Designing an antibody Fv against a Streptomyces DUF2087 protein

The target was a DUF2087 domain-containing protein from Streptomyces. Its site spanned helices and adjoining loops, where arginines lay among alanines, threonines and a histidine. All effects on binding described here, like the structures, were computed by a prediction model and were not measured at the bench.

Target sequence: MSARGQEARLQRLLDEMRSHGGRWNTARVHALYRGPGWGAPQTGTARRDLAELHRRGHLTQHGPEDGRYYHLRKEGRR

Starting Fv, numbered sequentially along each chain: VH: QVQLVQSGAEVKKPGASVKVSCKASGYIFSDFFMHWVRQAPGQGLEWMGYIFPMVDNIKYNEKFKGKATMTSDTSASTAYMELSSLRSDDTAVYYCARDLGDLPAILYWGQGTTVTVSS VL: DIVMTQSPSTLSASVGDRVTITCKASQSIDDDLAWYQQKPGKAPKLLISDASTLQSGVPSRFSGSGSGTEFTLTISSLQPDDFATYFCQQDSKDTTTFGQGTKLEIK

Structure prediction before any mutation:
Amino acid sequence: MSARGQEARLQRLLDEMRSHGGRWNTARVHALYRGPGWGAPQTGTARRDLAELHRRGHLTQHGPEDGRYYHLRKEGRR
Amino acid sequence: QVQLVQSGAEVKKPGASVKVSCKASGYIFSDFFMHWVRQAPGQGLEWMGYIFPMVDNIKYNEKFKGKATMTSDTSASTAYMELSSLRSDDTAVYYCARDLGDLPAILYWGQGTTVTVSS
Amino acid sequence: DIVMTQSPSTLSASVGDRVTITCKASQSIDDDLAWYQQKPGKAPKLLISDASTLQSGVPSRFSGSGSGTEFTLTISSLQPDDFATYFCQQDSKDTTTFGQGTKLEIK
Repeated sequence: MSARGQEARLQRLLDEMRSHGGRWNTARVHALYRGPGWGAPQTGTARRDLAELHRRGHLTQHGPEDGRYYHLRKEGRR
Repeated sequence: QVQLVQSGAEVKKPGASVKVSCKASGYIFSDFFMHWVRQAPGQGLEWMGYIFPMVDNIKYNEKFKGKATMTSDTSASTAYMELSSLRSDDTAVYYCARDLGDLPAILYWGQGTTVTVSS
Repeated sequence: DIVMTQSPSTLSASVGDRVTITCKASQSIDDDLAWYQQKPGKAPKLLISDASTLQSGVPSRFSGSGSGTEFTLTISSLQPDDFATYFCQQDSKDTTTFGQGTKLEIK
């Protein structure tokens, strides 16, 4: 996957989180990525994408290590 | 203290059906994939499929399409697997199993349910 | 489907031996491989995820390596508790498959 392909996937994931809200964990992202139009990326991609979106400041991280989930951080103007 | 507790052993005749239950505790049931894995006597492990209750996503191993039906009841934190038209080669131990959540590797296993199909 | 082939099918060894079990995938699975230990009458126990990540509580004598199509599980100094059957599992695609198992027996 090229860096441009990864960036497009991350933006599309953010858009899904904005549209649907709620709790997002690795399992939910796995289920999304197996759907049509996502290219069925490798299993570890969901975990890495969530970690990257969190590193970028888009998500808040919750729960214990074996039950970790994320919420979309409230965004101001931009 | 995640626990998966399965229903008891079953003895069935060919042509019958059986429904195995798996009651989960110690975690949020709908947040994780629940897998079903079988093991015939003296044989290896065979993945049958999973259910992900949060979004009602189910995937079957092609070998078991038409044989197995996976369902869940989130209010009871219970997963079910029904096997239809039983044959002697369906004799096995059937496990429910929850993955790591962060990875699809399986960490928590039920105690197994022995299903014996004999005439 | 991705076929996982383990070798050897049976391995005889003595306490203190270094033991290596191999798992080969029919196509690349990157590092999406797990190893399990199973004793008779018990459910499998997860040892290693992501090819090389040791599960909490698993003794450090267990290690995993590999990527792509060939993976190894190594026990650096075999203990009496380690005589069991070992399985690999791929979970790279929307399905998962187990290897056929390797029975580790006392010599």

In the starting model, heavy Phe33, Phe52 and Met54 covered the target helix around Ala27, heavy Tyr50 met Arg34, and heavy Asp31 and Asp102 reached Arg23 and Arg47, respectively. Each variant was made from the current lead, initially this design, and compared with it.

Heavy D102Y, in CDR-H3, ranked far worse. The aspartate had hydrogen-bonded to target Thr26 and rested against Arg47, whereas the variant could not be placed reliably. A small, acidic side chain probably suited this polar, basic spot.

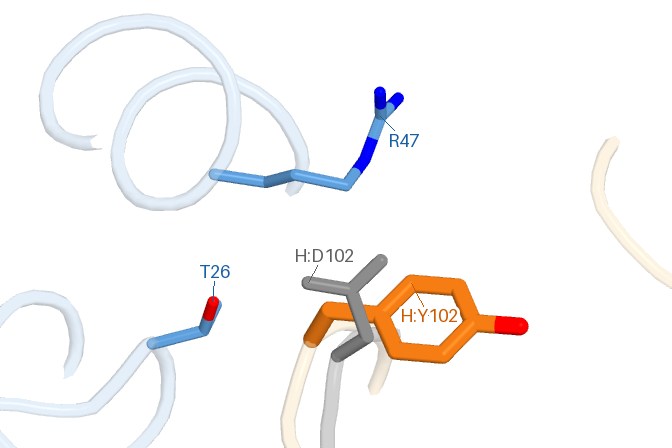
Heavy D102Y beside target Thr26 and Arg47, with the old side chain gray, the new one orange and target residues blue. These views use one predicted model apiece and draw its polar contacts as dashes; the description keeps to bonds found in a majority of the models.

Heavy D31N and D102R with light S92D lowered predicted affinity sharply. No dependable pose emerged. Heavy Asp31 had formed a salt bridge with target Arg23, and light Ser92 had grazed Gln42 and Thr43. Neutralizing that bridge and putting positive charge near target Arg47 were both plausible causes.

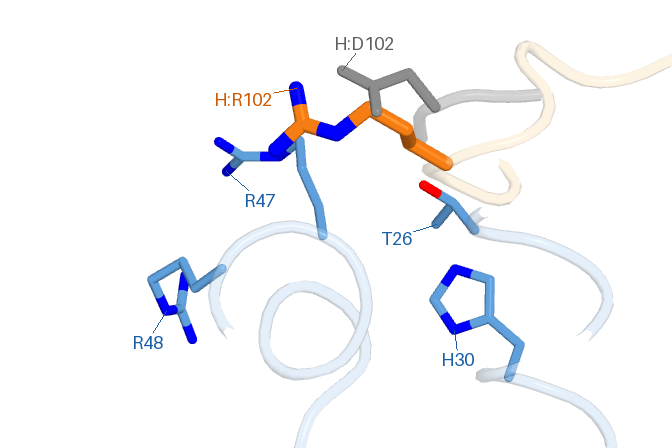
Heavy D102R, overlaid on the earlier pose, near target Thr26, His30, Arg47 and Arg48.

Heavy F52L and P104G with light D30G ranked about level with the current lead. Heavy Leu52 kept the phenylalanine's contact with target Ala27 but not Arg28 or Ala31, and the glycines gave up contacts with Thr43 and Gln42. Heavy Asn57 now met target Ala31, perhaps compensating.

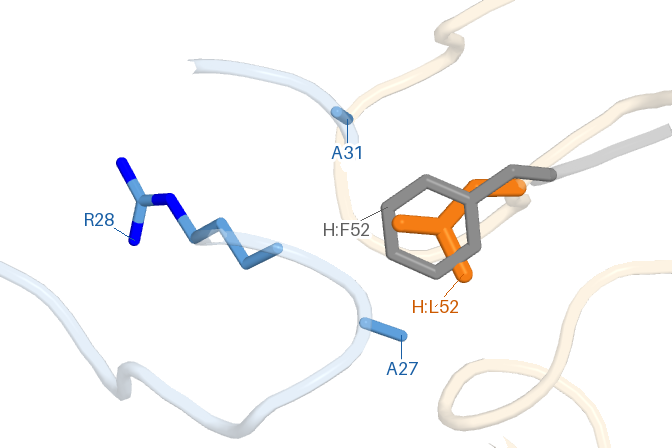
Heavy F52L beside target Ala27, Arg28 and Ala31.

Heavy P104Y with light D32Y and D91H left predicted affinity essentially unchanged. Light Tyr32 lay against target Gly44 and hydrogen-bonded to Arg48, and the light His91 backbone bonded to Thr43, while heavy Tyr104 only brushed the threonine on which proline had rested. The added contacts brought no net benefit, and the starting design was retained.

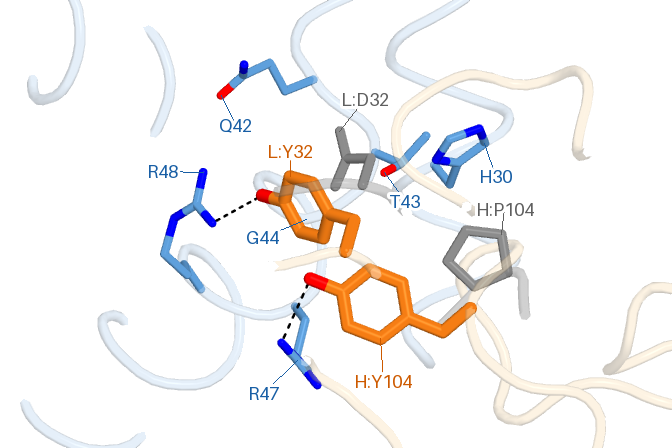
Light D32Y and heavy P104Y near target Thr43, Gly44, Arg47 and Arg48.

Heavy P104G with light D32N and S92Y greatly underperformed in silico. All the original residues had bordered target Thr43, and the new complex was uncertain. Since P104G had been tolerated in another combination, suspicion fell on the light-chain replacements.

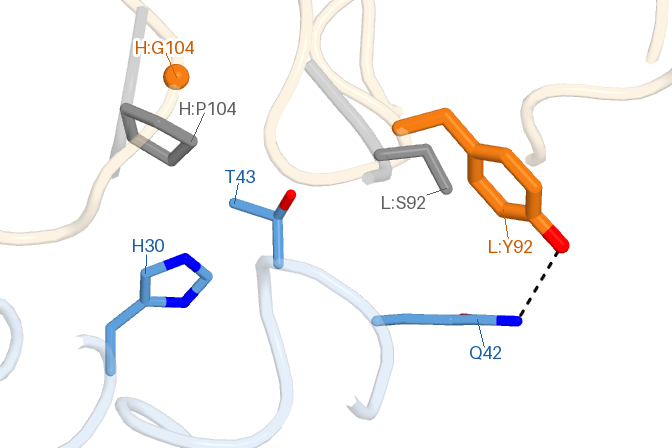
Light S92Y and heavy P104G near target His30, Gln42 and Thr43.

Light S92Y alone ranked worse. This CDR-L3 serine had sat at the edge of target Gln42 and Thr43, possibly with too little room for a ring, although no trustworthy pose was available to confirm a clash.

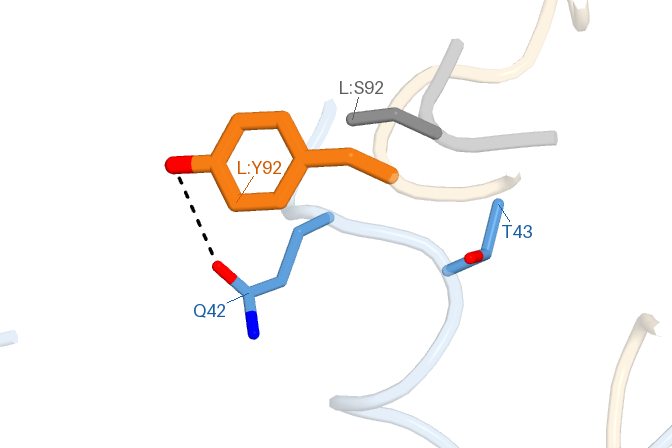
Light S92Y beside target Gln42 and Thr43.

Heavy I28L, in CDR-H1, made little difference to the ranking and was not kept. Both of these similar hydrophobic side chains merely skimmed target Arg23, consistent with a peripheral position.

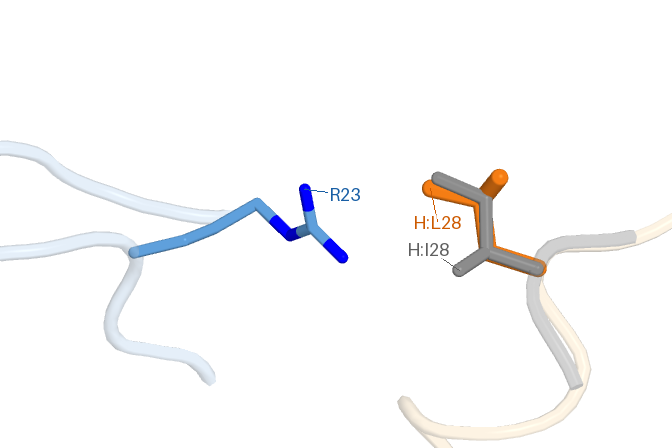
Heavy I28L beside target Arg23.

With heavy M54D, predicted affinity fell. The CDR-H2 methionine had lain against target Arg28, and the variant's placement was unreliable. Arginine has a hydrocarbon stem as well as a charged tip, and nonpolar packing apparently served better here than an opposite charge.

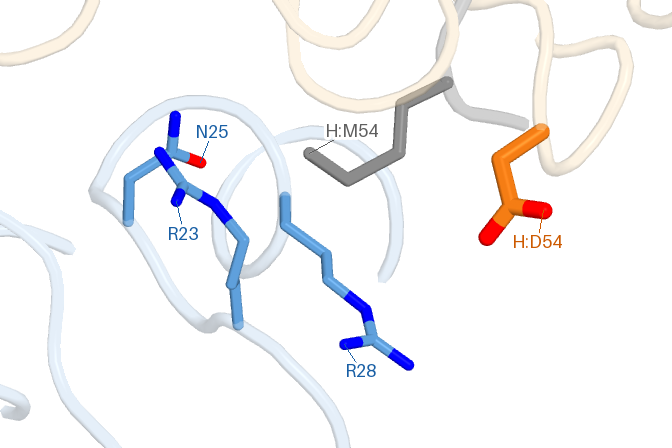
Heavy M54D near target Arg23, Asn25 and Arg28.

Light D50S, in CDR-L2, ranked much the same and was set aside. A marginal contact with target Arg47 disappeared, while light Asp30 gained a hydrogen bond to Gln42. The lost charge seemed to contribute little.

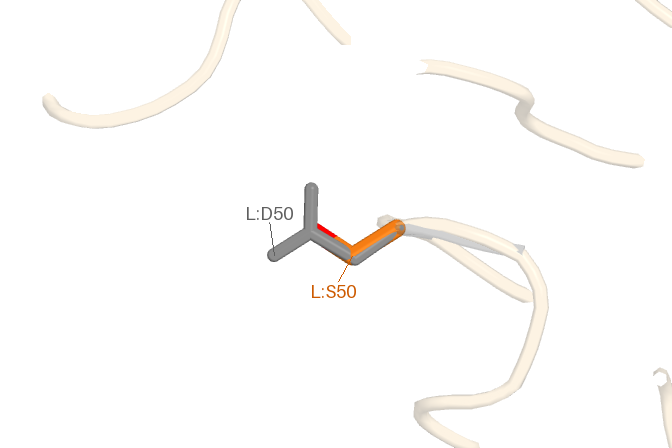
Light D50S, with the old binder overlaid on the new pose and no target residue close enough to draw.

Heavy F32S and G101N with light S92Q performed comparably in silico, leaving the current lead in place. The pose shifted. Heavy Ser32 lost faint contacts with target Asp66 and Gly67, light Gln92 made no lasting contact, and heavy Asn101 only grazed Asn25, Thr26 and Ala27.

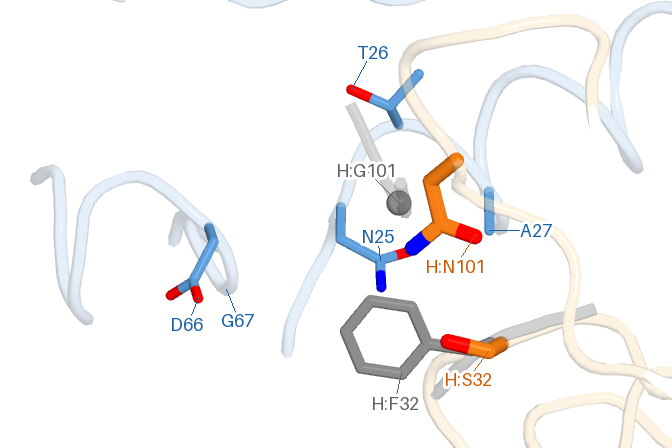
Heavy G101N and F32S near target Asn25, Thr26, Ala27, Asp66 and Gly67.

The light D32I variant was expected to be a weaker binder. The CDR-L1 aspartate had scarcely reached target Thr43, and the new pose was uncertain, so the contacts did not explain the loss.

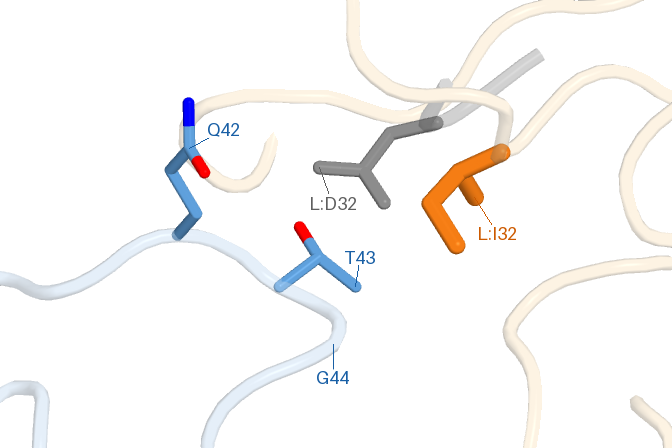
Light D32I near target Gln42, Thr43 and Gly44.

Heavy D31Y caused a steep fall in predicted affinity. The CDR-H1 aspartate had paired with target Arg23 while its backbone bonded to Asn25. Tyrosine yielded no credible complex, probably because it could not supply the salt bridge.

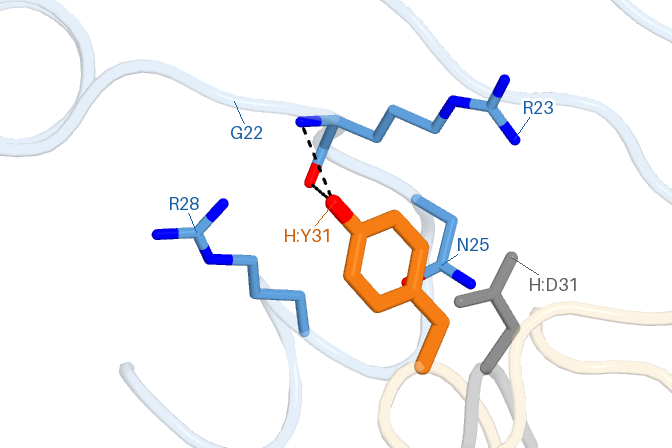
Heavy D31Y near target Arg23, Asn25 and Arg28.

Light D94Y raised predicted affinity greatly and became the current lead. Where the CDR-L3 aspartate had hardly met target Arg34, tyrosine packed against both Arg34 and Ala40. Heavy Asp102 also gained a backbone hydrogen bond to target His30, and light Asp32 settled against Thr43. The ring presumably filled space that the short acid had left open.

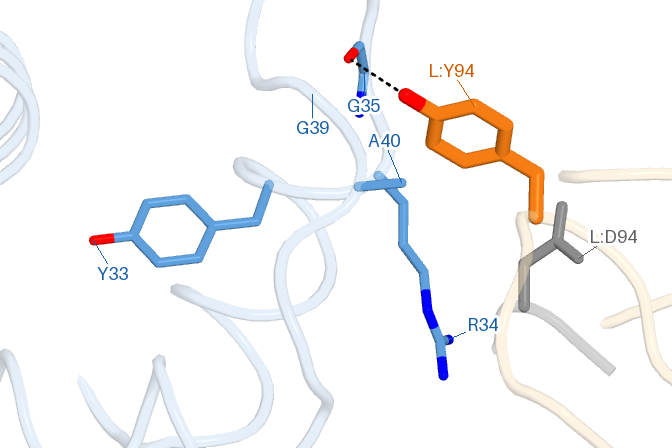
Light D94Y near target Tyr33, Arg34 and Ala40.

Heavy F52D ranked far worse than this new lead. The CDR-H2 phenylalanine had covered target Ala27, Arg28 and Ala31, and without it the pose was unreliable. Given the earlier tolerance of leucine, this alanine-rich face likely needed hydrophobic cover and penalized a buried charge.

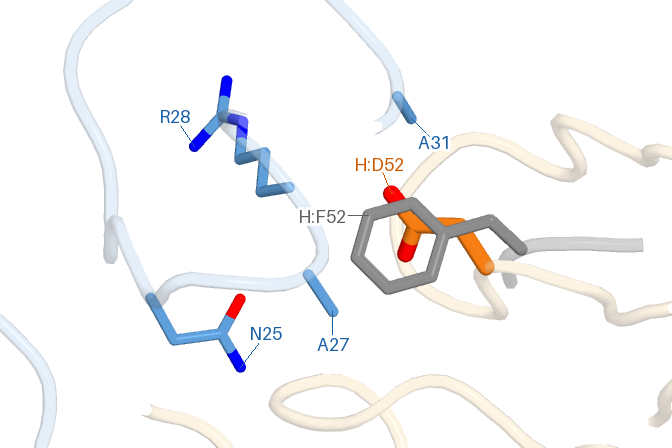
Heavy F52D near target Ala27, Arg28 and Ala31.

Heavy F33Y and M54L with light D91Q outperformed the current lead in silico and were carried forward. Heavy Tyr33 preserved the ring's packing on target Ala27, His30 and Ala31, adding hydrogen bonds to His30 and the Ala31 backbone. Heavy Leu54 held target Arg28 but no longer Arg23. Light Gln91 exchanged a salt bridge with target Arg34 for a backbone bond to Thr43, while Arg34 left heavy Tyr50 and bonded to heavy Asn57 and the Ile58 backbone. The new hydroxyl may have helped, but no replacement was tested separately.

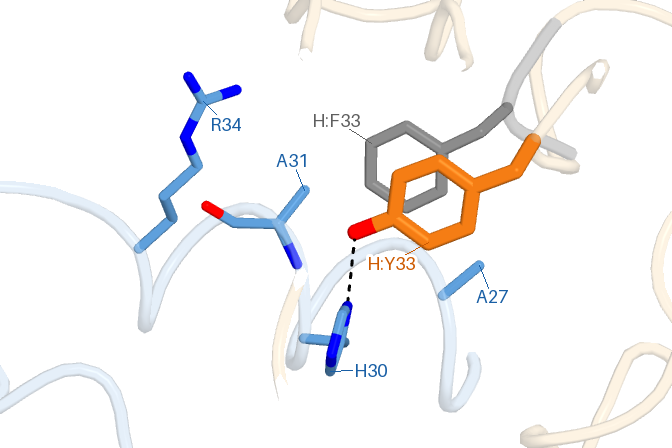
Heavy F33Y beside target Ala27, His30, Ala31 and Arg34.

Heavy D31E with light D50W and Q91N was expected to give a much weaker binder. Heavy Glu31 kept the bridge to target Arg23, light Asn91 kept the Thr43 bond, and light Trp50 leaned on Arg47. Despite new backbone bonds elsewhere, heavy Ile28, Tyr33 and Leu103 lost packing on target Arg23, Ala31 and His30, respectively. A looser fit was possible, though these mixed changes hardly explained so large a drop.

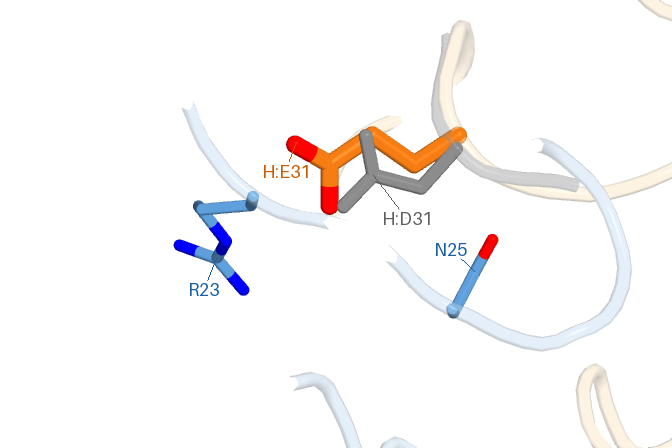
Heavy D31E beside target Arg23 and Asn25.

Light S92D underperformed in silico by a wide margin. In the current lead, the serine backbone hydrogen-bonded to target Thr43, whereas aspartate only skirted Gln42 and Thr43. Heavy Leu103 also lost target His30 and Thr43, and heavy Tyr33 lost Ala31. The larger, charged side chain probably prevented a close approach of the loop.

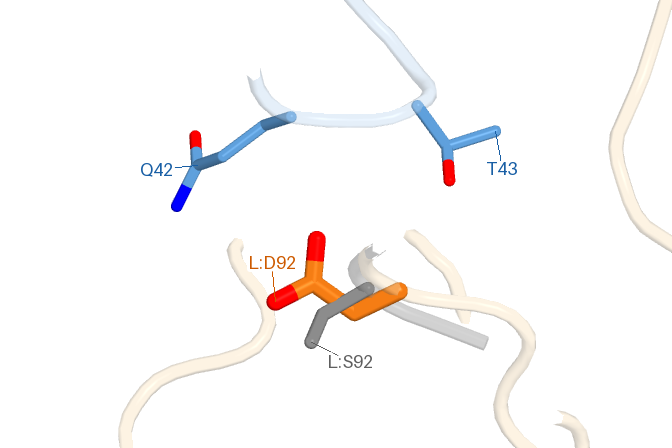
Light S92D beside target Gln42 and Thr43.

Heavy K59Q and D102N with light Y94M ranked far worse. Heavy Gln59 replaced a like-charge encounter with target Arg34 by a hydrogen bond, but heavy Asn102 lost the Thr26 bond. Light Met94 retained only packing on target Arg34, giving up tyrosine's packing on His30 and Ala40 and its bonds to the His30 and Arg34 backbones. Either loss could have outweighed the relief of repulsion.

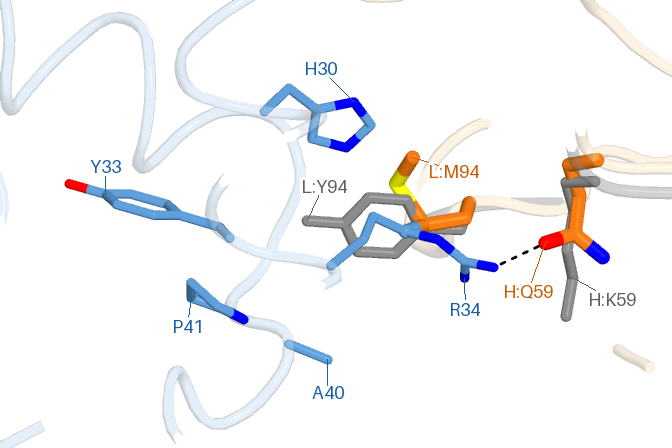
Light Y94M and heavy K59Q near target His30, Arg34 and Ala40.

The best design overall carried heavy F33Y and M54L with light D91Q and D94Y. It ranked far better than the start, and its interface was predicted with confidence.

Final sequence: VH: QVQLVQSGAEVKKPGASVKVSCKASGYIFSDFYMHWVRQAPGQGLEWMGYIFPLVDNIKYNEKFKGKATMTSDTSASTAYMELSSLRSDDTAVYYCARDLGDLPAILYWGQGTTVTVSS VL: DIVMTQSPSTLSASVGDRVTITCKASQSIDDDLAWYQQKPGKAPKLLISDASTLQSGVPSRFSGSGSGTEFTLTISSLQPDDFATYFCQQQSKYTTTFGQGTKLEIK

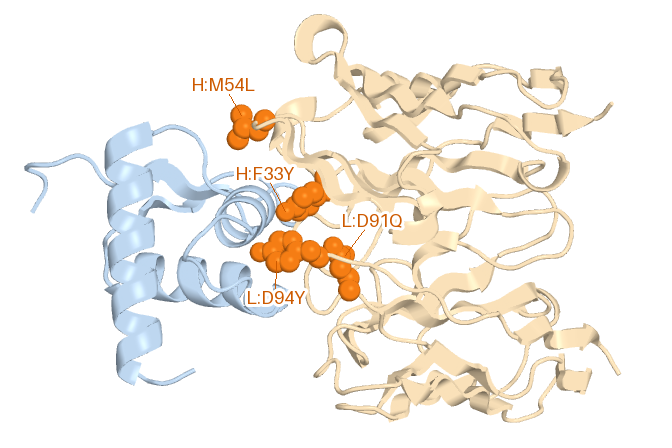
The final complex, with the target pale blue, the binder pale orange and side chains that differ from the start as orange spheres.

Taken together, the predictions favored covering the target helix from Ala27 to Arg34 with aromatic and nonpolar side chains. Tyrosine at light 94 had the clearest support, alongside hydrophobic residues at heavy 52 and 54 and, less certainly, tyrosine at heavy 33. They also favored aspartates at heavy 31, facing target Arg23, and heavy 102, facing Thr26 and Arg47, with a small serine at light 92 bringing the backbone up to Thr43. They argued against replacing those aspartates with bulky residues, against isoleucine at light 32, and against tyrosine or aspartate at light 92. Although the site was rich in arginine, acids fared poorly at heavy 52 and 54, where the models preferred nonpolar packing.